Nanobody design review: DUF4031 domain-containing protein

Target sequence: MAVYVDDMRAPYGRMVMCHMLADTDQELHAMAARIGVARRWHQKAGTPHSHYDICLSKRMKAVAAGAVEIGRPDVAALIQRKRAATANDGEA

Starting nanobody: QLQLVESGGGLVQAGGSMRLSCAASGSISGKVMGWHRQAPGKQRELVAAIFGGVTLYDDSVKGRFTISRDNTKNTVYLQMNSLKVEDTAVYYCARHEDDEPGSIYWGQGTQVTVSS

Folding the sequences together gives this model.
């Protein structure tokens, strides 16, 4: 049970952001509240792709609070793991 | 009113070293501090950031640059080793705020020029 942050990306719209993901939405929302990230940055709720878009300051604070830094292959593996864990993955 | 003052820039030969300092007029404790750079004709880009014991580096500088801070002196440092011509830029000290979408207080910048 963990929260993850990926690499900082080229501008997402007008801002440079990364994704913050977790094993569950409950853990994700708890970290977002802890580091002060508003719910409007939460995307794709209730799916394996559920994440927040966060800026550099929030990324650094998430890591200091125990978030695990991951690369692109690790993000793909996380999403597959979350997809396999839900009852609905077998129906898609 | 926060003021960030960079120092230590100048001219250096490729392969050389340089240390930048950023003196803050207010506390940097509990703040995300960073160094950014802007080369001619390019966008300003993150070089390194530090928060507590956590650091982050751009891939192009990993292993060559080290960010550090002294909270008692309200100062952030960037040690730059094995400098390359492509490191030539104006280097800016920054304090990254917690607000949305993440405001940045910038220093005035210090020129670093690496000659071949």

All structures here were predicted, and every verdict on binding was computed from them rather than measured.

Round 1. Binder phenylalanine 51 (numbered sequentially along the chain), in CDR2, was changed to glutamine. Its ring had rested against target Met60, Lys61 and Ala64. Predicted binding was weaker, so the starting design remained the reference. Glutamine reached only Met60, and binder Val54 lost target Val63 and Ala64, suggesting that this helix face prefers a broad, nonpolar partner.

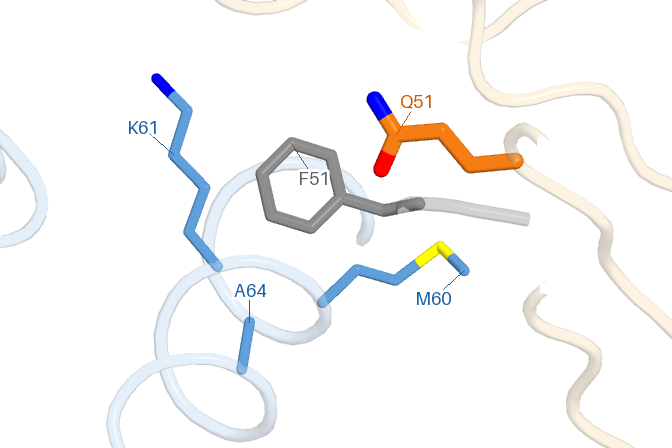
Phenylalanine 51 (old side chain, gray) to glutamine (new, orange), with target Met60, Lys61 and Ala64 (blue). Only one of the repeated predictions is pictured each time, with dashes for its possible hydrogen bonds; the text follows the consensus of the predictions, so the two can differ.

Round 2. In the binder's CDR3, glutamate 100 was changed to valine. It had formed a salt bridge with target Arg40 and lain against Trp41, hydrogen-bonding to it. The design ranked about the same and was set aside. Valine kept only the nonpolar contact with Trp41, so the polar interactions may have added little net benefit.

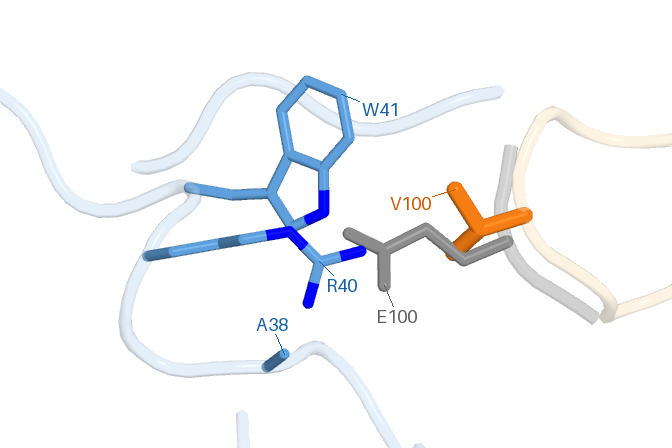
Glutamate 100 to valine, beside target Ala38, Arg40 and Trp41.

Round 3. Binder proline 101, a CDR3 residue touching target Met15, was changed to tyrosine. This was predicted to strengthen binding and became the reference. Tyrosine retained Met15, reached target Trp41 and hydrogen-bonded to Arg40, plausibly because it offers both a ring and a polar tip. Binder Glu97 gained a backbone hydrogen bond to target Ser57, while binder Asp98 lost its bond there.

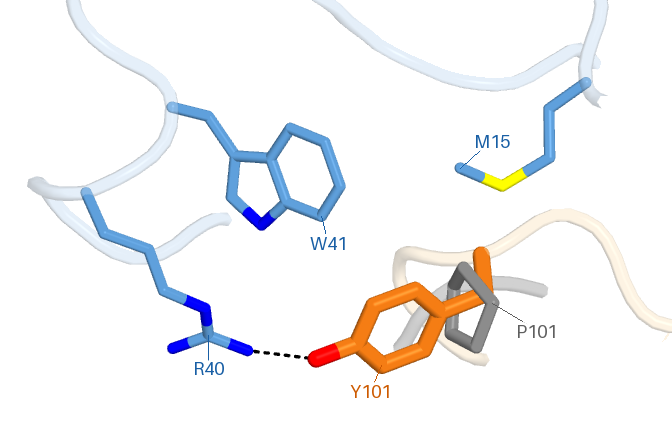
Proline 101 to tyrosine, with target Met15, Arg40 and Trp41.

Round 4. Two binder changes came together: valine 32 to threonine in CDR1, and glutamate 100 to asparagine. Valine had touched target Ser57 and Met60, while glutamate engaged Val37, Ala38, Arg40 and Trp41. The pair ranked better and was carried forward. Thr32 lay against target Leu56 and Ser57. Asn100 gave up the Arg40 salt bridge but still touched Trp41 and hydrogen-bonded to the Ala38 backbone. Compact polar groups may suit these sites, though neither change could be credited alone.

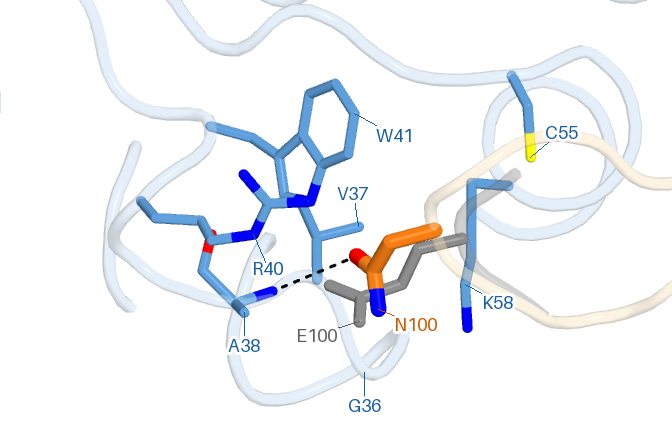
Glutamate 100 to asparagine, among target residues including Val37, Ala38, Arg40 and Trp41.

Round 5. Binder phenylalanine 51, still against target Met60, Lys61 and Ala64, was changed to tyrosine. Predicted binding was essentially unchanged, and phenylalanine stayed. Tyrosine covered the same residues, which suggested that the ring mattered and the hydroxyl added little.

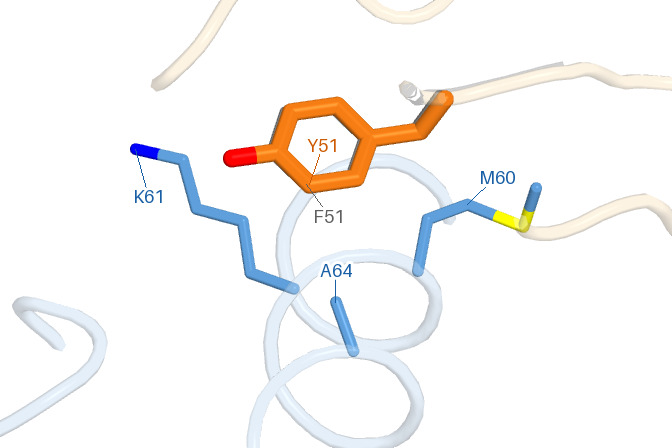
Phenylalanine 51 to tyrosine, with target Met60, Lys61 and Ala64.

Round 6. Binder asparagine 100, which touched target Trp41 and bonded to the Ala38 backbone, was changed to methionine. The result ranked about level with the reference and was not kept. Methionine met target Val37 and Trp41, and binder Glu97 lost its backbone bond to target Ser57. Added nonpolar contact may have offset the lost hydrogen bonds.

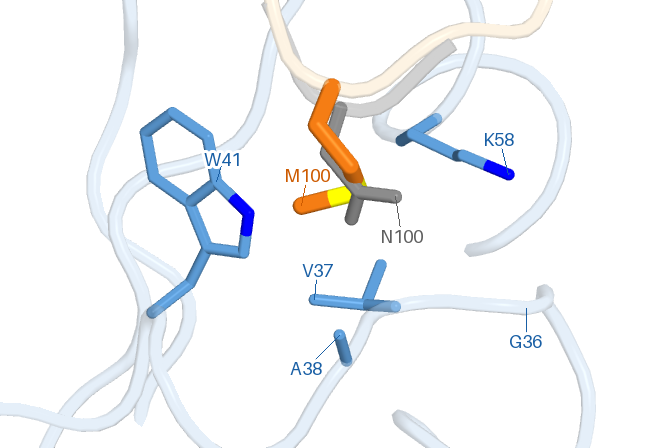
Asparagine 100 to methionine, near target Val37, Ala38 and Trp41.

Round 7. Binder isoleucine 50, a CDR2 residue that only grazed target Met60, was changed to leucine. Predicted binding hardly moved, and the reference stood. Leucine was equally peripheral, so the target probably saw little difference.

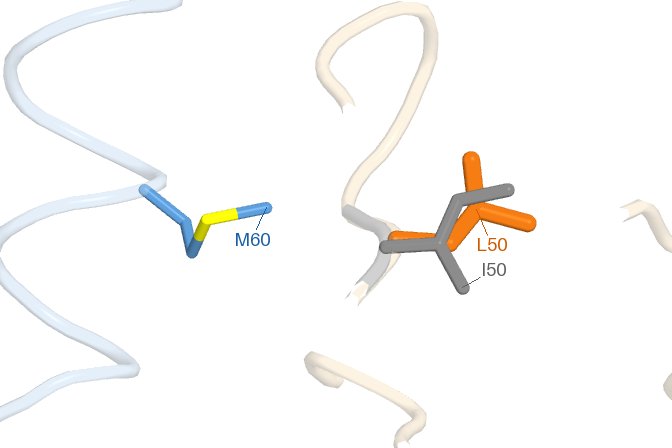
Isoleucine 50 to leucine, with target Met60.

Round 8. Binder phenylalanine 51 was changed to isoleucine, and tyrosine 101 to lysine. The former had covered target Met60, Lys61 and Ala64; the latter had bonded to Arg40 and touched Trp41. Predicted binding was far weaker, and both changes were dropped. Ile51 missed Ala64, Lys101 found no stable partner, and binder Val54 lost target Met60. Removing the rings, or placing a positive charge near Arg40, could have been responsible.

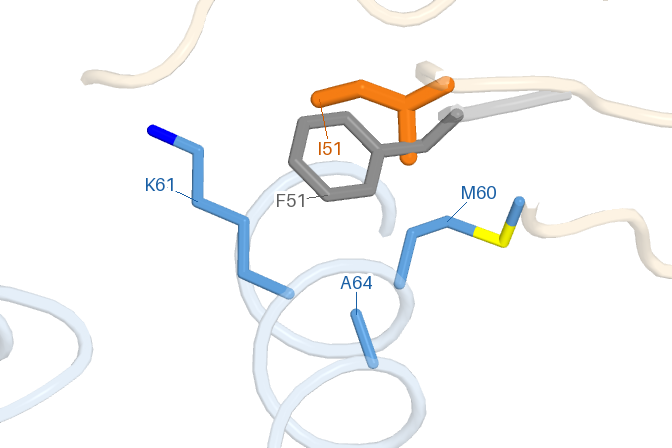
Phenylalanine 51 to isoleucine, with target Met60, Lys61 and Ala64.

Round 9. Binder leucine 56 was changed to glutamine in CDR2, and aspartate 99 to isoleucine in CDR3. The leucine had leaned on target Met60, while the aspartate brushed Cys55, Ser57 and Lys58. The design ranked far worse and was discarded. Gln56 kept Met60 and hydrogen-bonded to target Arg59, but the nanobody shifted on the target. Possible causes, not separated here, were added polarity beside Met60 and lost negative charge near Lys58.

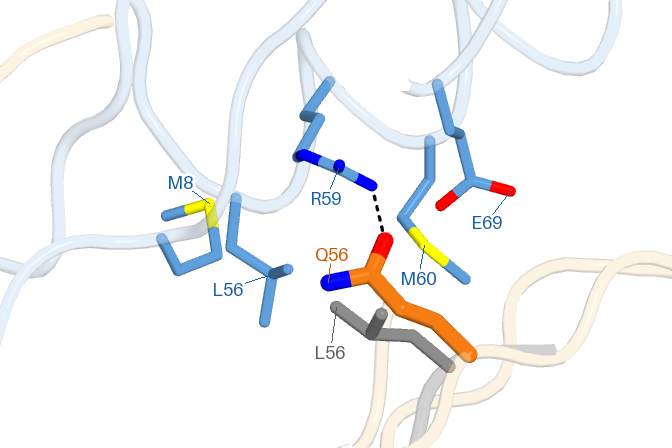
Binder leucine 56 to glutamine, with target Met8, Leu56, Arg59, Met60 and Glu69.

Round 10. Binder aspartate 98, in CDR3 and salt-bridged to target Lys58 and Lys61, was changed to glutamate. It ranked much the same, so aspartate remained. Glu98 made a backbone hydrogen bond to Lys58 but no salt bridges. Binder Asn100 gained contacts with target Val37, Ile54 and the Asp53 backbone, which may have compensated.

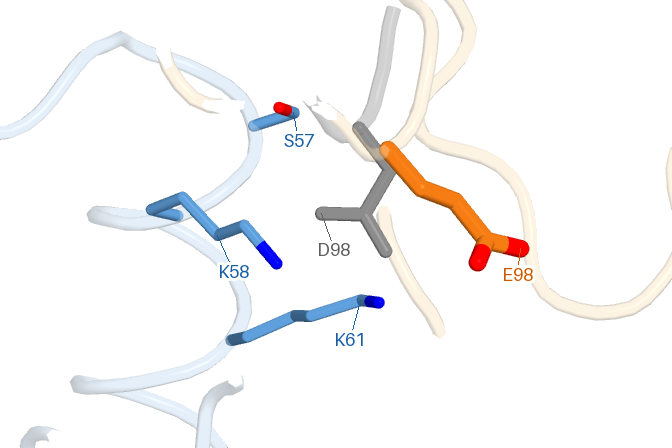
Aspartate 98 to glutamate, beside target Ser57, Lys58 and Lys61.

Round 11. Binder tyrosine 101, bonded to target Arg40 and touching Trp41, was changed back to proline. Predicted binding was stronger, and this became the reference. Proline now nestled against target Tyr12, Met17 and Trp41. Binder Asn100 also reached Met17, while binder His96 and Asp98 gained backbone hydrogen bonds to target Ser57 and Lys58, respectively. The preference of round 3 had reversed, perhaps because Thr32 and Asn100 let a proline-stiffened loop settle differently.

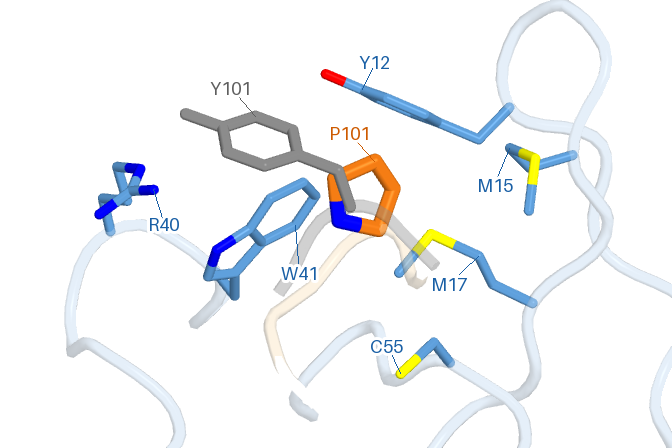
Tyrosine 101 to proline, near target Tyr12, Met17, Arg40 and Trp41.

Round 12. Binder serine 103, a CDR3 residue in marginal contact with target Met15, was changed to leucine. There was no appreciable change in predicted binding, and serine was retained. Leucine also merely skimmed Met15, so its extra nonpolar surface apparently went unused.

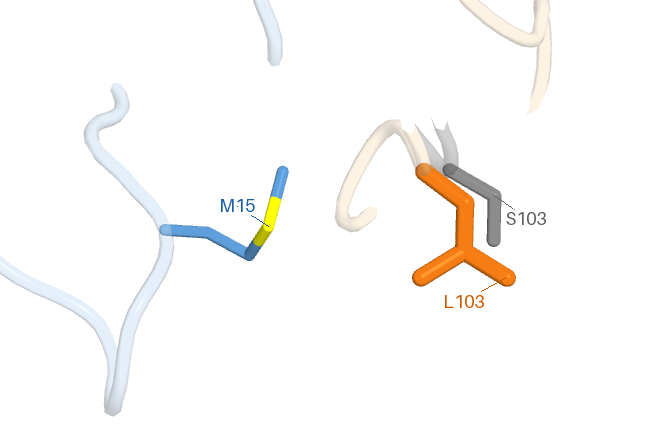
Serine 103 to leucine, with target Met15.

Round 13. Binder threonine 32 was changed to valine, and proline 101 to glycine. Threonine had touched target Leu56 and Ser57, and proline had met Tyr12, Met17 and Trp41. The pair was predicted to weaken binding and was rejected. Val32 contacted target Ser57, Met60 and Lys61, Gly101 only brushed Met15, and binder Ala49 and His96 lost target Leu56. A looser CDR3 was a plausible cause, although valine may have contributed.

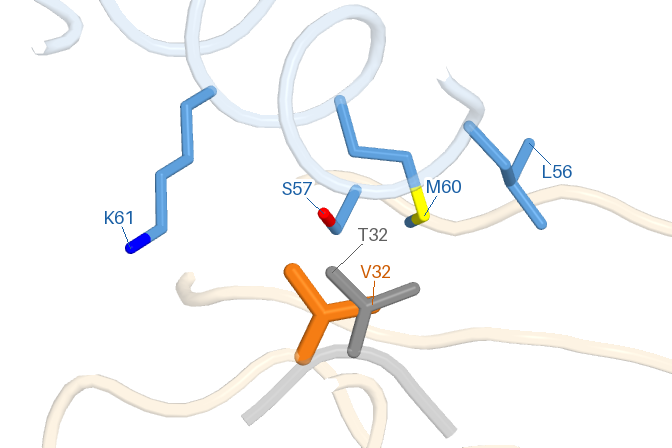
Threonine 32 to valine, with target Leu56, Ser57, Met60 and Lys61.

Round 14. Binder alanine 49, in CDR2, was changed to glycine, and asparagine 100 to phenylalanine. Alanine had touched target Leu56 and Met60. Asparagine had contacted target Met17, Trp41 and Ile54 and bonded to the Asp53 and Cys55 backbones. Predicted binding was much weaker, leaving the reference in place. Gly49 scarcely reached Met60, and Phe100 spread across more of the target but lacked those bonds. Either the missing methyl group or unsatisfied backbone groups could explain the drop.

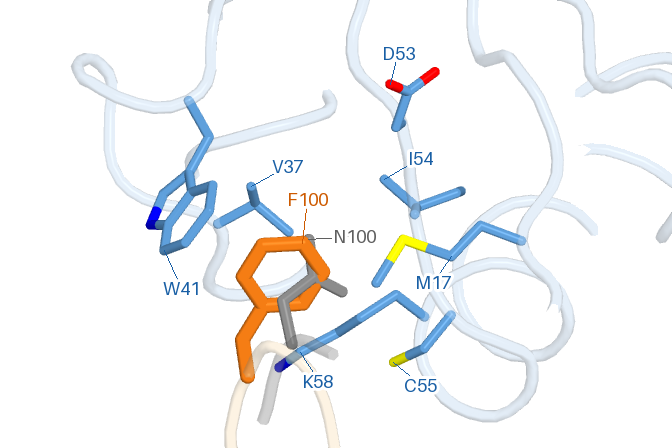
Asparagine 100 to phenylalanine, near target Met17, Trp41, Asp53, Ile54 and Cys55.

Round 15. In the binder's CDR2, alanine 49 was changed to tryptophan, and threonine 55 to tyrosine. Alanine had sat against target Leu56 and Met60, while threonine hardly reached Met60. The design ranked worse and was not adopted. Trp49 kept alanine's partners and Tyr55 stayed peripheral, but binder Thr32 and Leu46 lost target Leu56, and the binder's own Leu56 lost target Met60. Tryptophan may have crowded its neighbors, though it was not tested alone.

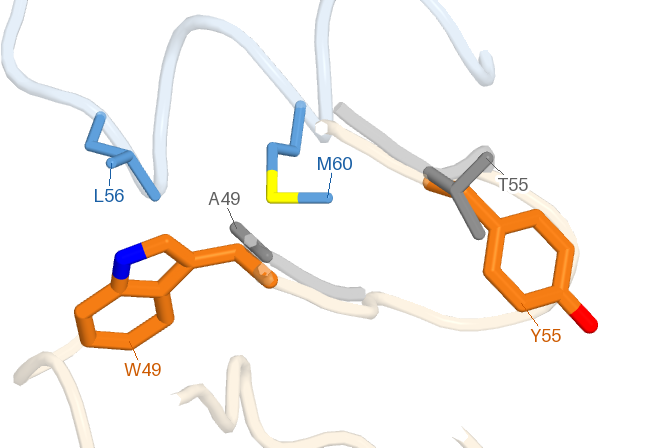
Alanine 49 to tryptophan and threonine 55 to tyrosine, with target Leu56 and Met60.

Round 16. Binder glycine 102, in CDR3 and lightly touching target Met15 and Cys55, was changed to tyrosine. Predicted binding weakened, so glycine stayed. The ring met target Tyr12 and Met15, but binder His96 lost its backbone bond to target Ser57, and binder Asp98 and Asn100 lost packing against target Lys61 and Met17. Accommodating the ring probably disturbed the loop.

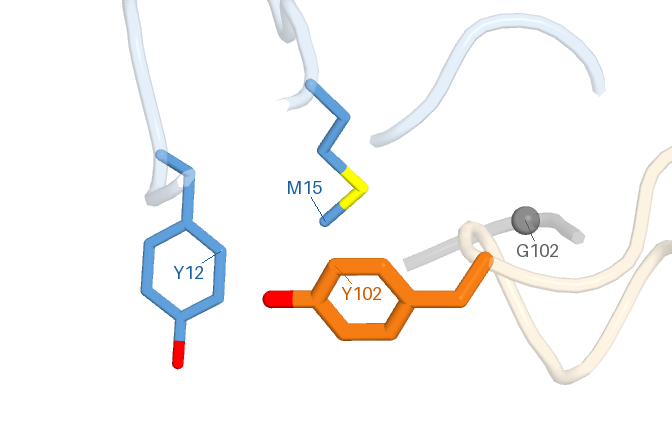
Glycine 102 to tyrosine, with the old binder overlaid on the new pose beside target Tyr12 and Met15.

The best design was that of round 11: QLQLVESGGGLVQAGGSMRLSCAASGSISGKTMGWHRQAPGKQRELVAAIFGGVTLYDDSVKGRFTISRDNTKNTVYLQMNSLKVEDTAVYYCARHEDDNPGSIYWGQGTQVTVSS

It ranked far better than the start and had a confidently predicted interface, yet differed only by valine 32 to threonine and glutamate 100 to asparagine.

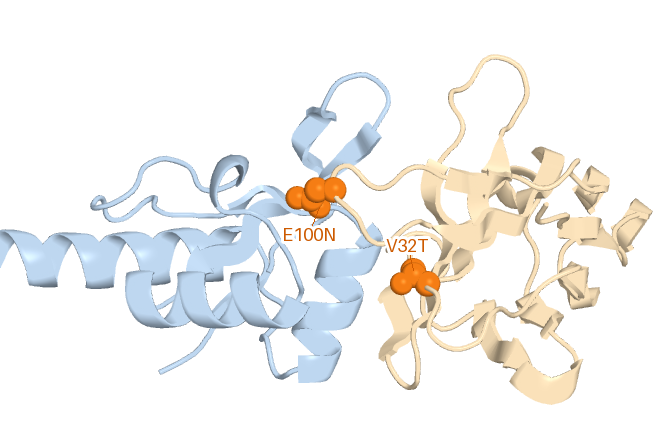
The final complex, with the target pale blue, the binder pale orange and the changed side chains, Thr32 and Asn100, as orange spheres.

The predictions favored nonpolar cover for the target helix from Leu56 to Ala64. On the binder, that meant an aromatic ring at 51 and a small alanine at 49, supported by Leu46, Val54 and Leu56, with Thr32 alongside. In CDR3, they favored backbone hydrogen bonds from residues 96 to 98 to target Ser57 and Lys58, an acidic residue at 98, and Asn100 bonded to the target's Asp53 and Cys55 backbones. With Thr32 and Asn100 present, binder Pro101 suited target Tyr12, Met17 and Trp41.

The predictions disfavored removing the binder's ring at 51 or adding one at 102. Paired changes also cast doubt on glycine or tryptophan at 49, phenylalanine at 100, lysine or glycine at 101, and Gln56 with Ile99. Larger side chains tended to disappoint when their new contacts cost the loop its backbone hydrogen bonds.